# Reshaping a minibinder's interface with a peptidase A2 protein

The target was a peptidase A2 domain-containing protein from candidate-phylum bacteria, and its sequence here may represent a single domain.

Target sequence: MDVEFDFEDNGETPFGHIYRPVARVGLKSPSVDKSVDIWMVVDTGADYTIIPRHFSEKLRISLERDCLKDITLGVGGTQTIYLLKSKISATIGSMQRRIPIAFFDNNEVPALLGRLGFLETFNTEFLKSHAVVFREN

The site centred on the target's acidic N-terminal stretch, extending to nearby strands, a helix and loops.

Starting minibinder, 89 residues: MREQIFKVGREMGLSESLASEIASAALTNKTSGVFFFKTDSGEDVIVRILRADGWLRIRVDKPDVVAFITISPDGDFKSRVHRRRMRVR

Modelled complex:
């Protein structure tokens, strides 16, 4: 089973044309019957998946009750994040994983699809034709 | 400029009223920010505005469609509408 996504066409910069690898991931918490589809940046440098704060409401996840509050250091200072205490169902095409997930304390950054429980379980190809392929084998 | 932004919203499939509202919001805001709207069918529309060094950059996201608008300090307008695509094999 393979799932392929075109890179997101992010347009021109002084360094050239930017194509960004993205994937559509369906997230399903035990609290809701309906999956929430999120286009995420495929980020091989991210240890785990982390998404903007506003998705917590759609997933019916309480950042105060259901998450551990944490602080990370980044360029320009500290950033608050929320680590979900339980794993969540993440689906790409017909392939499903139970993953840890975190939330940013803001909505200004993109959703990042990370390694733990997800990317590390696929053979992932980044093609020069500007597509990303997820292979179970 | 407003009309050009409006046309991009229409190209994305946004209603006349929502495309107009986004165009107005993009031009009246003097700072960077993130704004949330909904279509009549309840889809989320997320508008990200970046103002820096006289540049105005706008990203409009809805499910499966994203638009990019760049307006230079000289008033040069560029835009792109990108439809996201998944293939299962």
């Amino acid at each position: 089973m393979d799932v392929e996504f075109d890179f997101e066409d992010n347009g021109e910069t002084p360094f050239g044309h930017i194509y960004r690898p993205v994937a559509r991931v369906g997230l399903k918490s035990p609290s809701v019957d309906k999956s929430v589809d999120i286009w995420m940046v495929v980020d091989t440098g991210a240890d785990y998946t982390i998404i903007p704060r506003h998705f917590s409401e759609k997933l019916r996840i309480s950042l105060e009750r259901d998450c551990l509050k944490d602080i990370t250091l980044g360029v320009g200072g500290t950033q608050t994040i929320y680590l979900l205490k339980s794993k969540i169902s993440a689906t790409i095409g017909s392939m499903q994983r139970r993953i840890p997930i975190a939330f940013f304390d803001n909505n200004e950054v993109p959703a990042l699809l990370g390694r733990l429980g997800f990317l590390e379980t696929f053979n992932t190809e980044f093609l020069k034709s500007h597509a990303v392929v997820f292979r179970e084998n | 400029m407003r009309e050009q932004i409006f046309k991009v919203g229409r190209e994305m499939g946004l209603s006349e009223s929502l495309a107009s509202e986004i165009a107005s919001a993009a031009l009246t805001n003097k700072t960077s920010g993130v704004f949330f709207f909904k279509t009549d069918s309840g889809e989320d529309v997320i508008v990200r505005i970046l103002r820096a060094d006289g540049w105005l950059r706008i990203r409009v996201d809805k499910p499966d469609v994203v638009a990019f608008i760049t307006i230079s300090p000289d008033g040069d307008f560029k835009s792109r509408v990108h439809r996201r695509r998944m293939r299962v094999r």

The binder's sixth strand paired with target Asp2, Glu4 and Asp6 through backbone hydrogen bonds. Other binder residues met the target around Glu8, Trp39, Lys58 and Asn107. Every structure, gain, loss and tie described here is a computational estimate, not a measurement. Each design was made by mutating the best binder so far, called the incumbent, and was then compared with it.

## The binder's sheet

Relative to the starting binder, p.Val66Leu with p.His82Asn made the predicted interaction neither stronger nor weaker. On the fourth strand, leucine rested against target Glu8 as valine had. On the fifth, histidine's packing against target Glu8 and Asp9 gave way to a hydrogen bond from asparagine to the Asp9 backbone. Binder Arg59 also gained a hydrogen bond to target Asn10, and binder Phe68 reached target Asp9. Gains and losses may have cancelled, and neither mutation was kept.

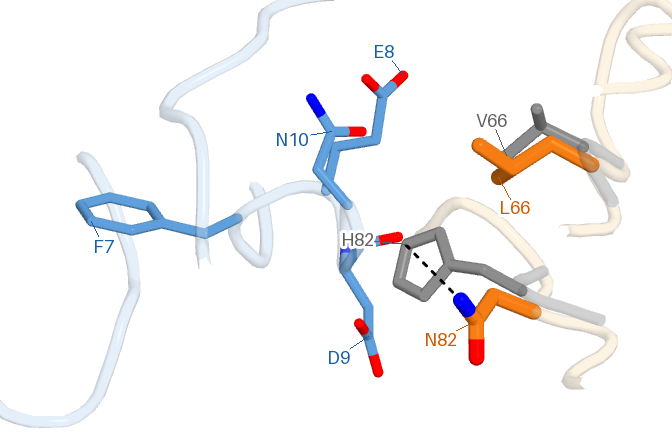
Binder p.His82Asn and p.Val66Leu near target Phe7, Glu8, Asp9 and Asn10, with old side chains gray, new ones orange and target residues blue. In every panel, a dashed line is a polar contact in that particular model; the text follows the consensus of the predictions, so the two can differ.

Swapping in p.Arg48Val on the second strand left an about equally good predicted binder. Arginine had only grazed target Asn107, Glu108 and Val109. Valine settled against target Glu108, but binder Phe36 lost its contact with target Asn107, perhaps an even trade. The starting binder remained the incumbent.

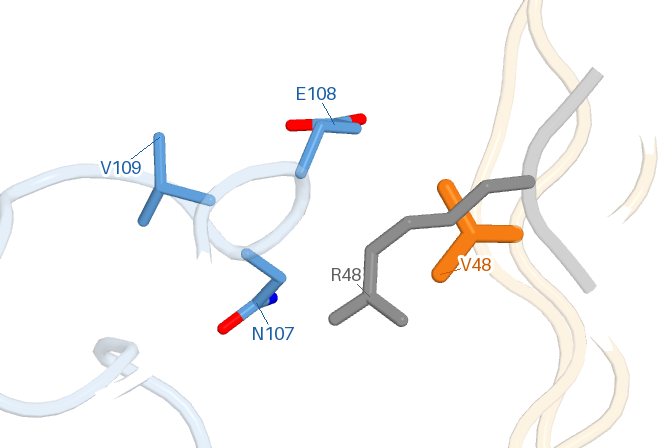
Binder p.Arg48Val beside target Asn107, Glu108 and Val109.

## The loop facing target Glu8 and Trp39

Following p.Arg84Met, the complex showed improved predicted binding. In the loop before the sixth strand, arginine had formed a salt bridge with target Glu8 and leaned on target Trp39. Methionine gave up the charge pair but packed against both residues and target Val22. A flexible, uncharged side chain plausibly suited this partly hydrophobic patch better. This design became the incumbent.

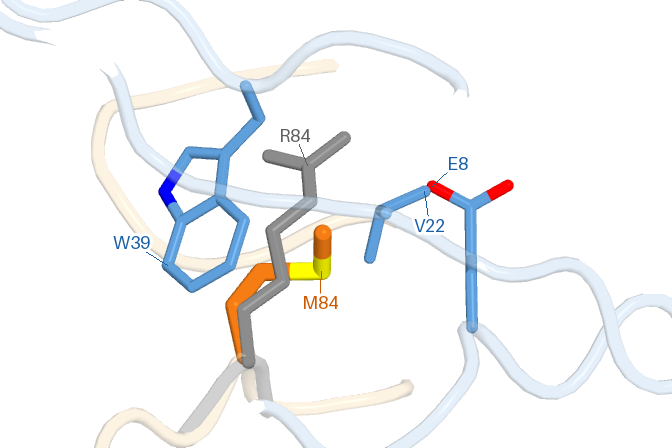
Binder p.Arg84Met with target Glu8, Val22 and Trp39.

For p.Met84Thr, predicted affinity declined sharply from the incumbent. Methionine had covered target Glu8, Val22 and Trp39, whereas the threonine design could not be placed reliably, leaving its contacts unknown. Threonine is short and branches next to the backbone, so it may have lacked reach or strained the loop. Methionine stayed.

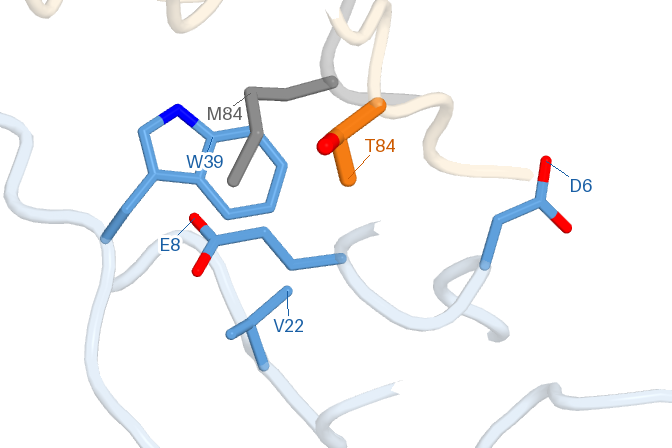
Binder p.Met84Thr with target Asp6, Glu8, Val22 and Trp39.

## Strands facing the target's Asn107 loop and acidic stretch

In a word, the prediction for p.Val34Lys with p.Arg48Gln was worse. On the first strand, valine had touched target Asn107 and Glu108, while lysine engaged only Asn107, adding a hydrogen bond to its backbone. Binder Arg48 had bonded to that backbone in the incumbent's model, but glutamine merely brushed target Glu108. Either loss could have mattered, and the pair was dropped.

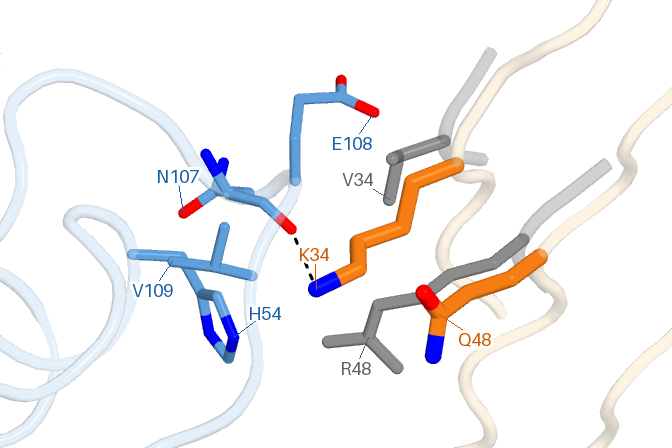
Binder p.Val34Lys and p.Arg48Gln near target His54, Asn107, Glu108 and Val109.

Relative to the incumbent, p.Arg59Lys with p.Arg85Ala made the modelled interaction far weaker. On the third strand, lysine preserved the salt bridge to target Glu8 and still lay near the like charge of target Arg20. On the sixth, alanine kept both the packing and the backbone hydrogen bond with target Asp6. Binder Arg89 no longer sat near target Arg135, which should, if anything, have eased repulsion. The contacts did not explain the decline, and both arginines stayed.

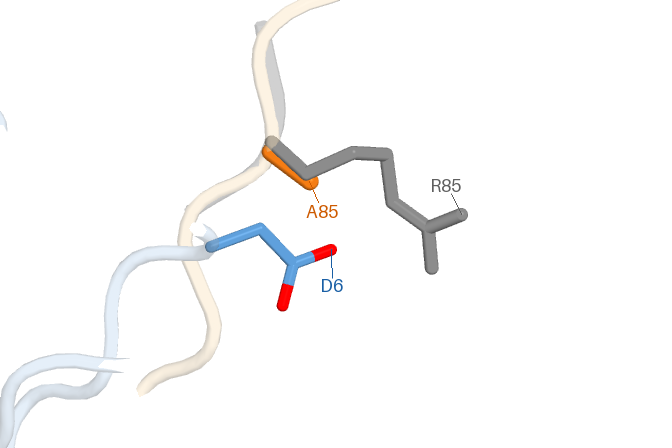
Binder p.Arg85Ala beside target Asp6.

Swapping in p.Asp76Glu and p.Arg80His, both on the fifth strand, gave a stronger predicted binder. Position 76 made no lasting target contact in either form. Binder Arg80 had packed against target Asp9 and Asn10, bonded to their backbones and formed a salt bridge with Asp9. Histidine kept only the Asp9 backbone bond and the Asn10 packing. Elsewhere, binder Arg87 gained packing against target Glu4, and binder Arg89 was no longer near target Arg135. The compact ring may have let the sheet settle better, but neither mutation was tested alone. Both were carried forward.

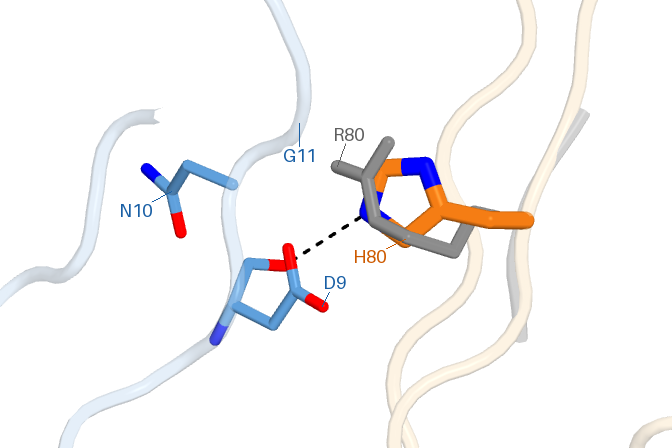
Binder p.Arg80His with target Asp9, Asn10 and Gly11.

Following p.Ile46Arg and p.Arg48Pro on the second strand, the complex showed impaired predicted binding. Isoleucine had only skimmed target His54. The new arginine took over the hydrogen bond to the target's Asn107 backbone from position 48, where proline made no stable contact. Proline lacks a backbone amide hydrogen and often disrupts strands, one possible cause of the decline. The incumbent stood.

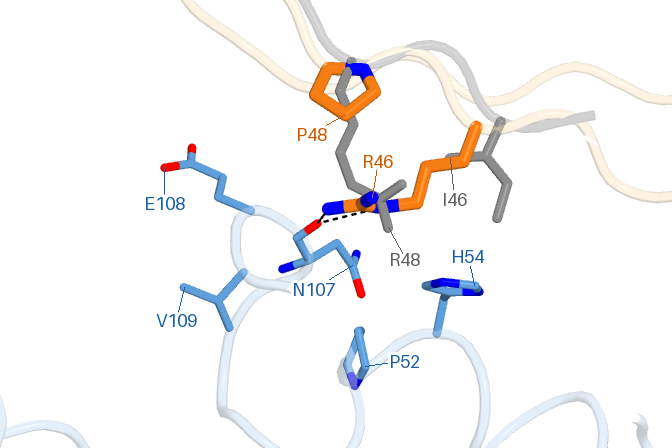
Binder p.Ile46Arg and p.Arg48Pro near target Pro52, His54, Asn107, Glu108 and Val109.

## Around target Trp39 and the paired strand

For p.Met84Ile with p.Arg87Lys, computed affinity fell far below the incumbent's. Methionine had lain against target Glu8, Val22 and Trp39, while binder Arg87 had paired with the target's Glu4 backbone and formed salt bridges with Glu4 and Asp6. No trustworthy arrangement emerged for the new complex, and the design was discarded. Isoleucine branches next to the backbone as threonine does, suggesting a shared shape problem, although lysine could also have contributed.

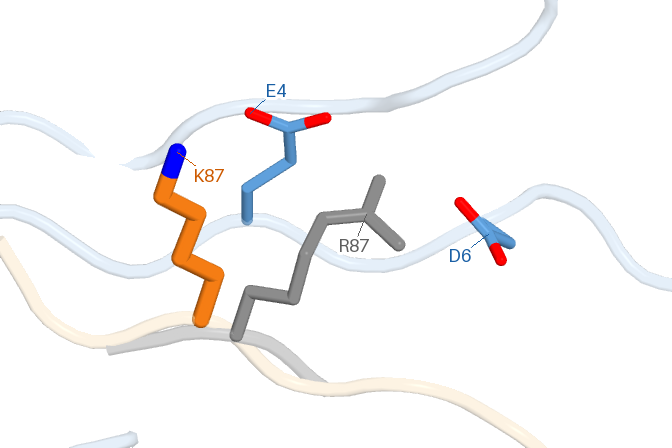
Binder p.Arg87Lys with target Glu4 and Asp6.

The one-word prediction for p.Pro63Leu with p.Met84His was better. In the loop after the third strand, proline had made no persistent contact. Leucine packed against target Asp37 and made a backbone hydrogen bond to target Trp39, possibly helped by the more flexible backbone. Histidine at 84 retained target Glu8 and Trp39 but lost Val22, and binder His82 lost a hydrogen bond to the target's Phe7 backbone. Leucine's contacts offered a plausible explanation, though the credit could not be divided. Both mutations entered the incumbent.

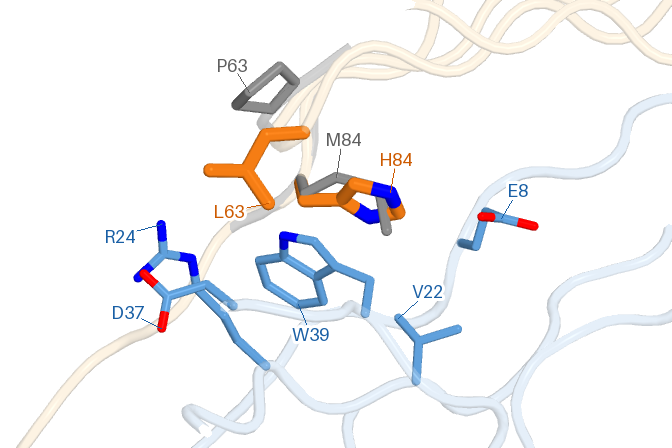
Binder p.Met84His and p.Pro63Leu among target Glu8, Val22, Arg24, Asp37 and Trp39.

Relative to that incumbent, p.His82Phe with p.His84Met weakened the predicted interaction. Methionine touched target Glu8 and Trp39 just as histidine had. Phenylalanine at 82 added target Phe7 to the packing against Glu8 and Asp9, but its nonpolar ring could not keep the hydrogen bond to the Asp9 backbone. That loss may have outweighed the extra packing. Neither mutation was retained.

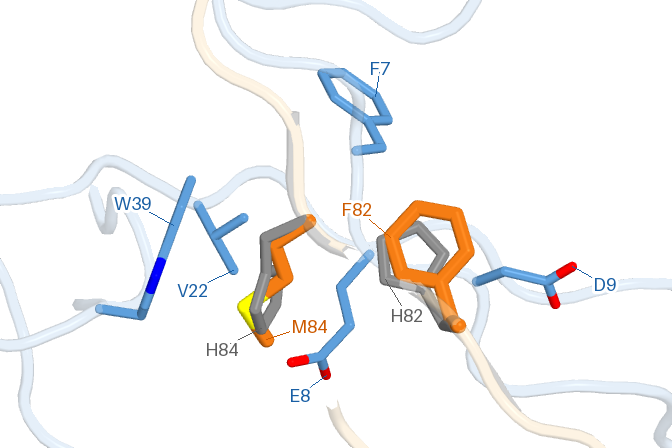
Binder p.His82Phe and p.His84Met with target Phe7, Glu8, Asp9, Val22 and Trp39.

Swapping in p.Met86Ala on the sixth strand left the binder about as good in the predictions. Methionine had contacted target Val3 and Phe5, while alanine reached only Phe5. The long side chain seemed dispensable, perhaps because backbone pairing held this strand in place. The incumbent was unchanged.

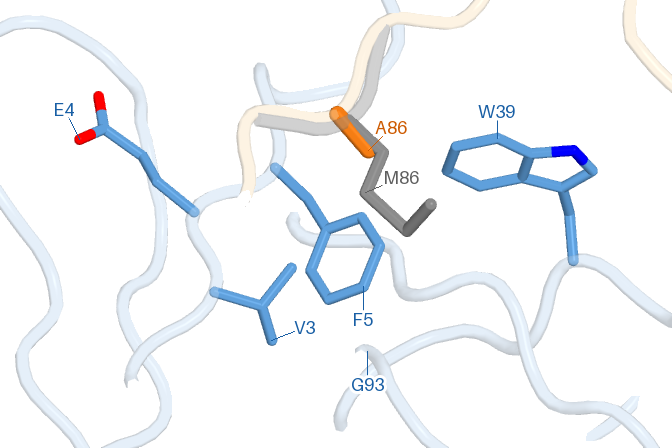
Binder p.Met86Ala near target Val3, Glu4, Phe5, Trp39 and Gly93.

Following p.His84Arg and p.Val88Glu, modelled binding was impaired. Arginine exchanged packing against target Glu8 for the original salt bridge and still touched target Trp39, against which binder Leu63 now packed too. On the sixth strand, valine had rested on target Met1, whereas glutamate made only glancing contact with target Asp2, Val3, Gly93 and Ser94. Replacing a hydrophobic contact with negative charge beside an acidic strand could have hurt, as could the arginine. Both were dropped.

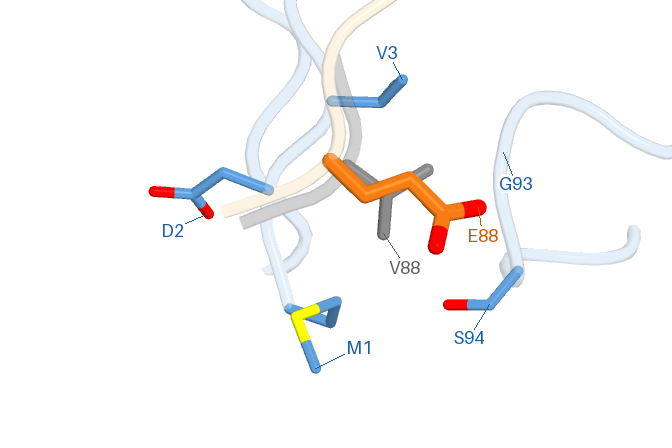
Binder p.Val88Glu near target Met1, Asp2, Val3, Gly93 and Ser94.

## Across the sheet and its flanking loops

For p.Val34Ala with p.His84Arg, expected affinity declined from the incumbent. Alanine kept valine's contact with target Asn107 but lost target Glu108, which binder Arg48 picked up. Arginine at 84 again formed a salt bridge with target Glu8 and lay against target Trp39. Restoring a charge pair was thus no guarantee of improvement, and the design was set aside.

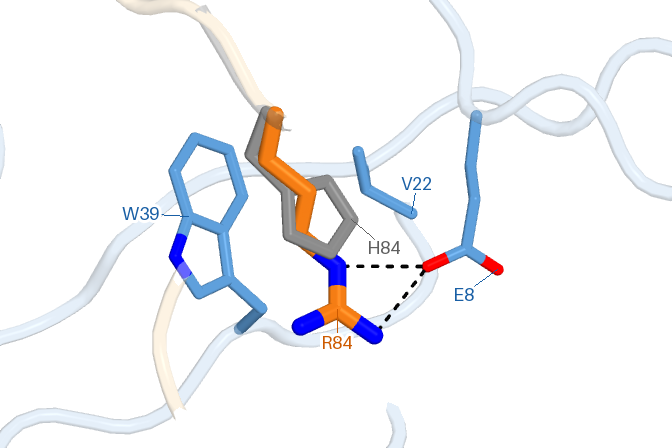
Binder p.His84Arg with target Glu8, Val22 and Trp39.

Summed up in a word, p.His82Met was predicted to be worse. Methionine preserved the packing against target Glu8 and Asp9 but lost the hydrogen bond to the Asp9 backbone, and binder Val66 lost contact with target Glu8. Phenylalanine had also lacked that bond, while asparagine made it in a design that tied. Together these results suggested a preference for a hydrogen-bonding side chain at 82. Histidine stayed.

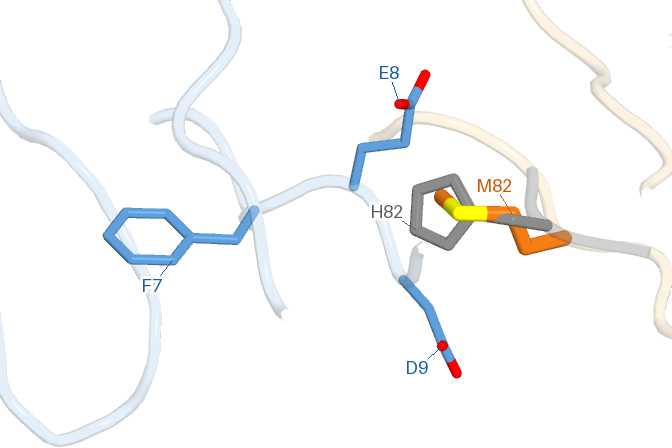
Binder p.His82Met beside target Phe7, Glu8 and Asp9.

Swapping in p.Val34Ala alone left an about equally good predicted binder, and it was not adopted. Once more, alanine held only target Asn107 while binder Arg48 covered target Glu108, and binder Arg89 now approached the like charge of target Arg135. This tie pointed to p.His84Arg as the likely liability when the two mutations were combined.

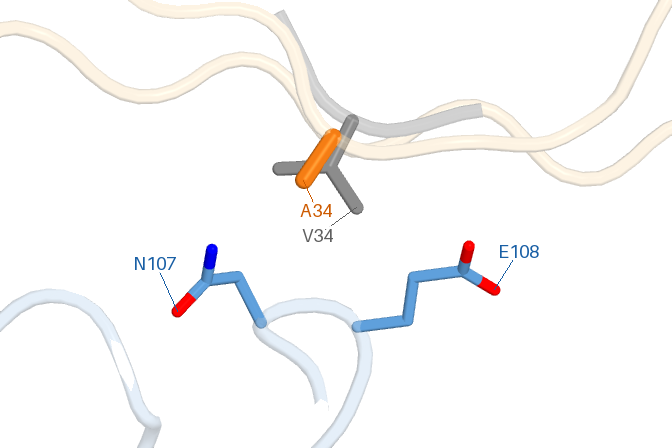
Binder p.Val34Ala beside target Asn107 and Glu108.

Relative to the incumbent, p.Asp44Tyr with p.Asp64Ser made the computed interaction weaker. On the second strand, tyrosine replaced a salt bridge to target Lys58 with simple packing. In the loop, aspartate at 64 had formed a salt bridge with target Arg24 and a hydrogen bond with target Trp39, while serine found no consistent partner. These basic spots on the target probably favored acidic partners, though the two losses could not be separated. Both aspartates stayed.

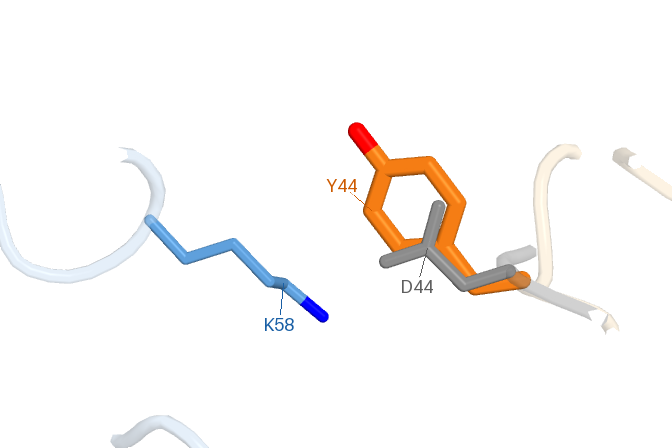
Binder p.Asp44Tyr beside target Lys58.

## The whole interface

The best design overall carried p.Pro63Leu, p.Asp76Glu, p.Arg80His and p.Arg84His. It was predicted to bind far better than the starting binder, and its interface was modelled with confidence.

Final sequence: MREQIFKVGREMGLSESLASEIASAALTNKTSGVFFFKTDSGEDVIVRILRADGWLRIRVDKLDVVAFITISPDGEFKSHVHRHRMRVR

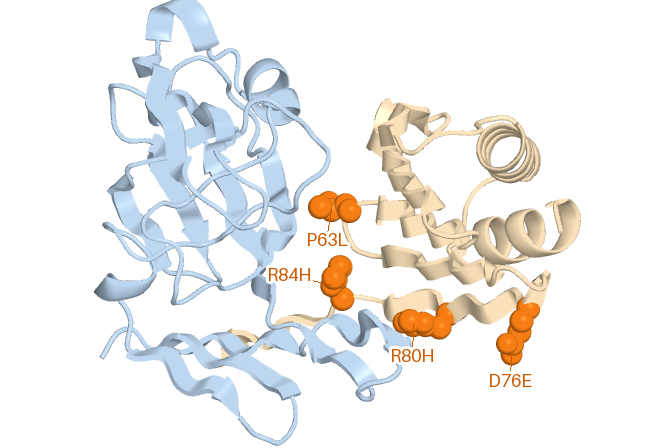
The whole final complex, with the target pale blue, the binder pale orange and side chains that differ from the start as orange spheres.

The predictions favored a binder whose residues 85, 87 and 89 paired backbone to backbone with the target's N-terminal strand, with arginines at 87 and 89 matching its acidic side chains. Around target Glu8 to Asn10, they favored a hydrogen-bonding side chain at binder position 82 and histidine at 80, the latter tested only alongside Glu76. Beside target Trp39, histidine or methionine at binder position 84 fared better than arginine, with histidine arriving together with a leucine at 63 that reached target Asp37. Binder Asp44 and Asp64 supplied acidic partners for target Lys58 and Arg24, while binder positions 34 and 86 each tolerated alanine.

The predictions argued against threonine at binder position 84, probably isoleucine there too, and nonpolar replacements at 82. On the less certain evidence of paired mutations, they also discouraged proline at 48, lysine at 34 with glutamine at 48, glutamate at 88, replacing the arginines at 59 and 85 together, and removing the aspartates at 44 and 64 together.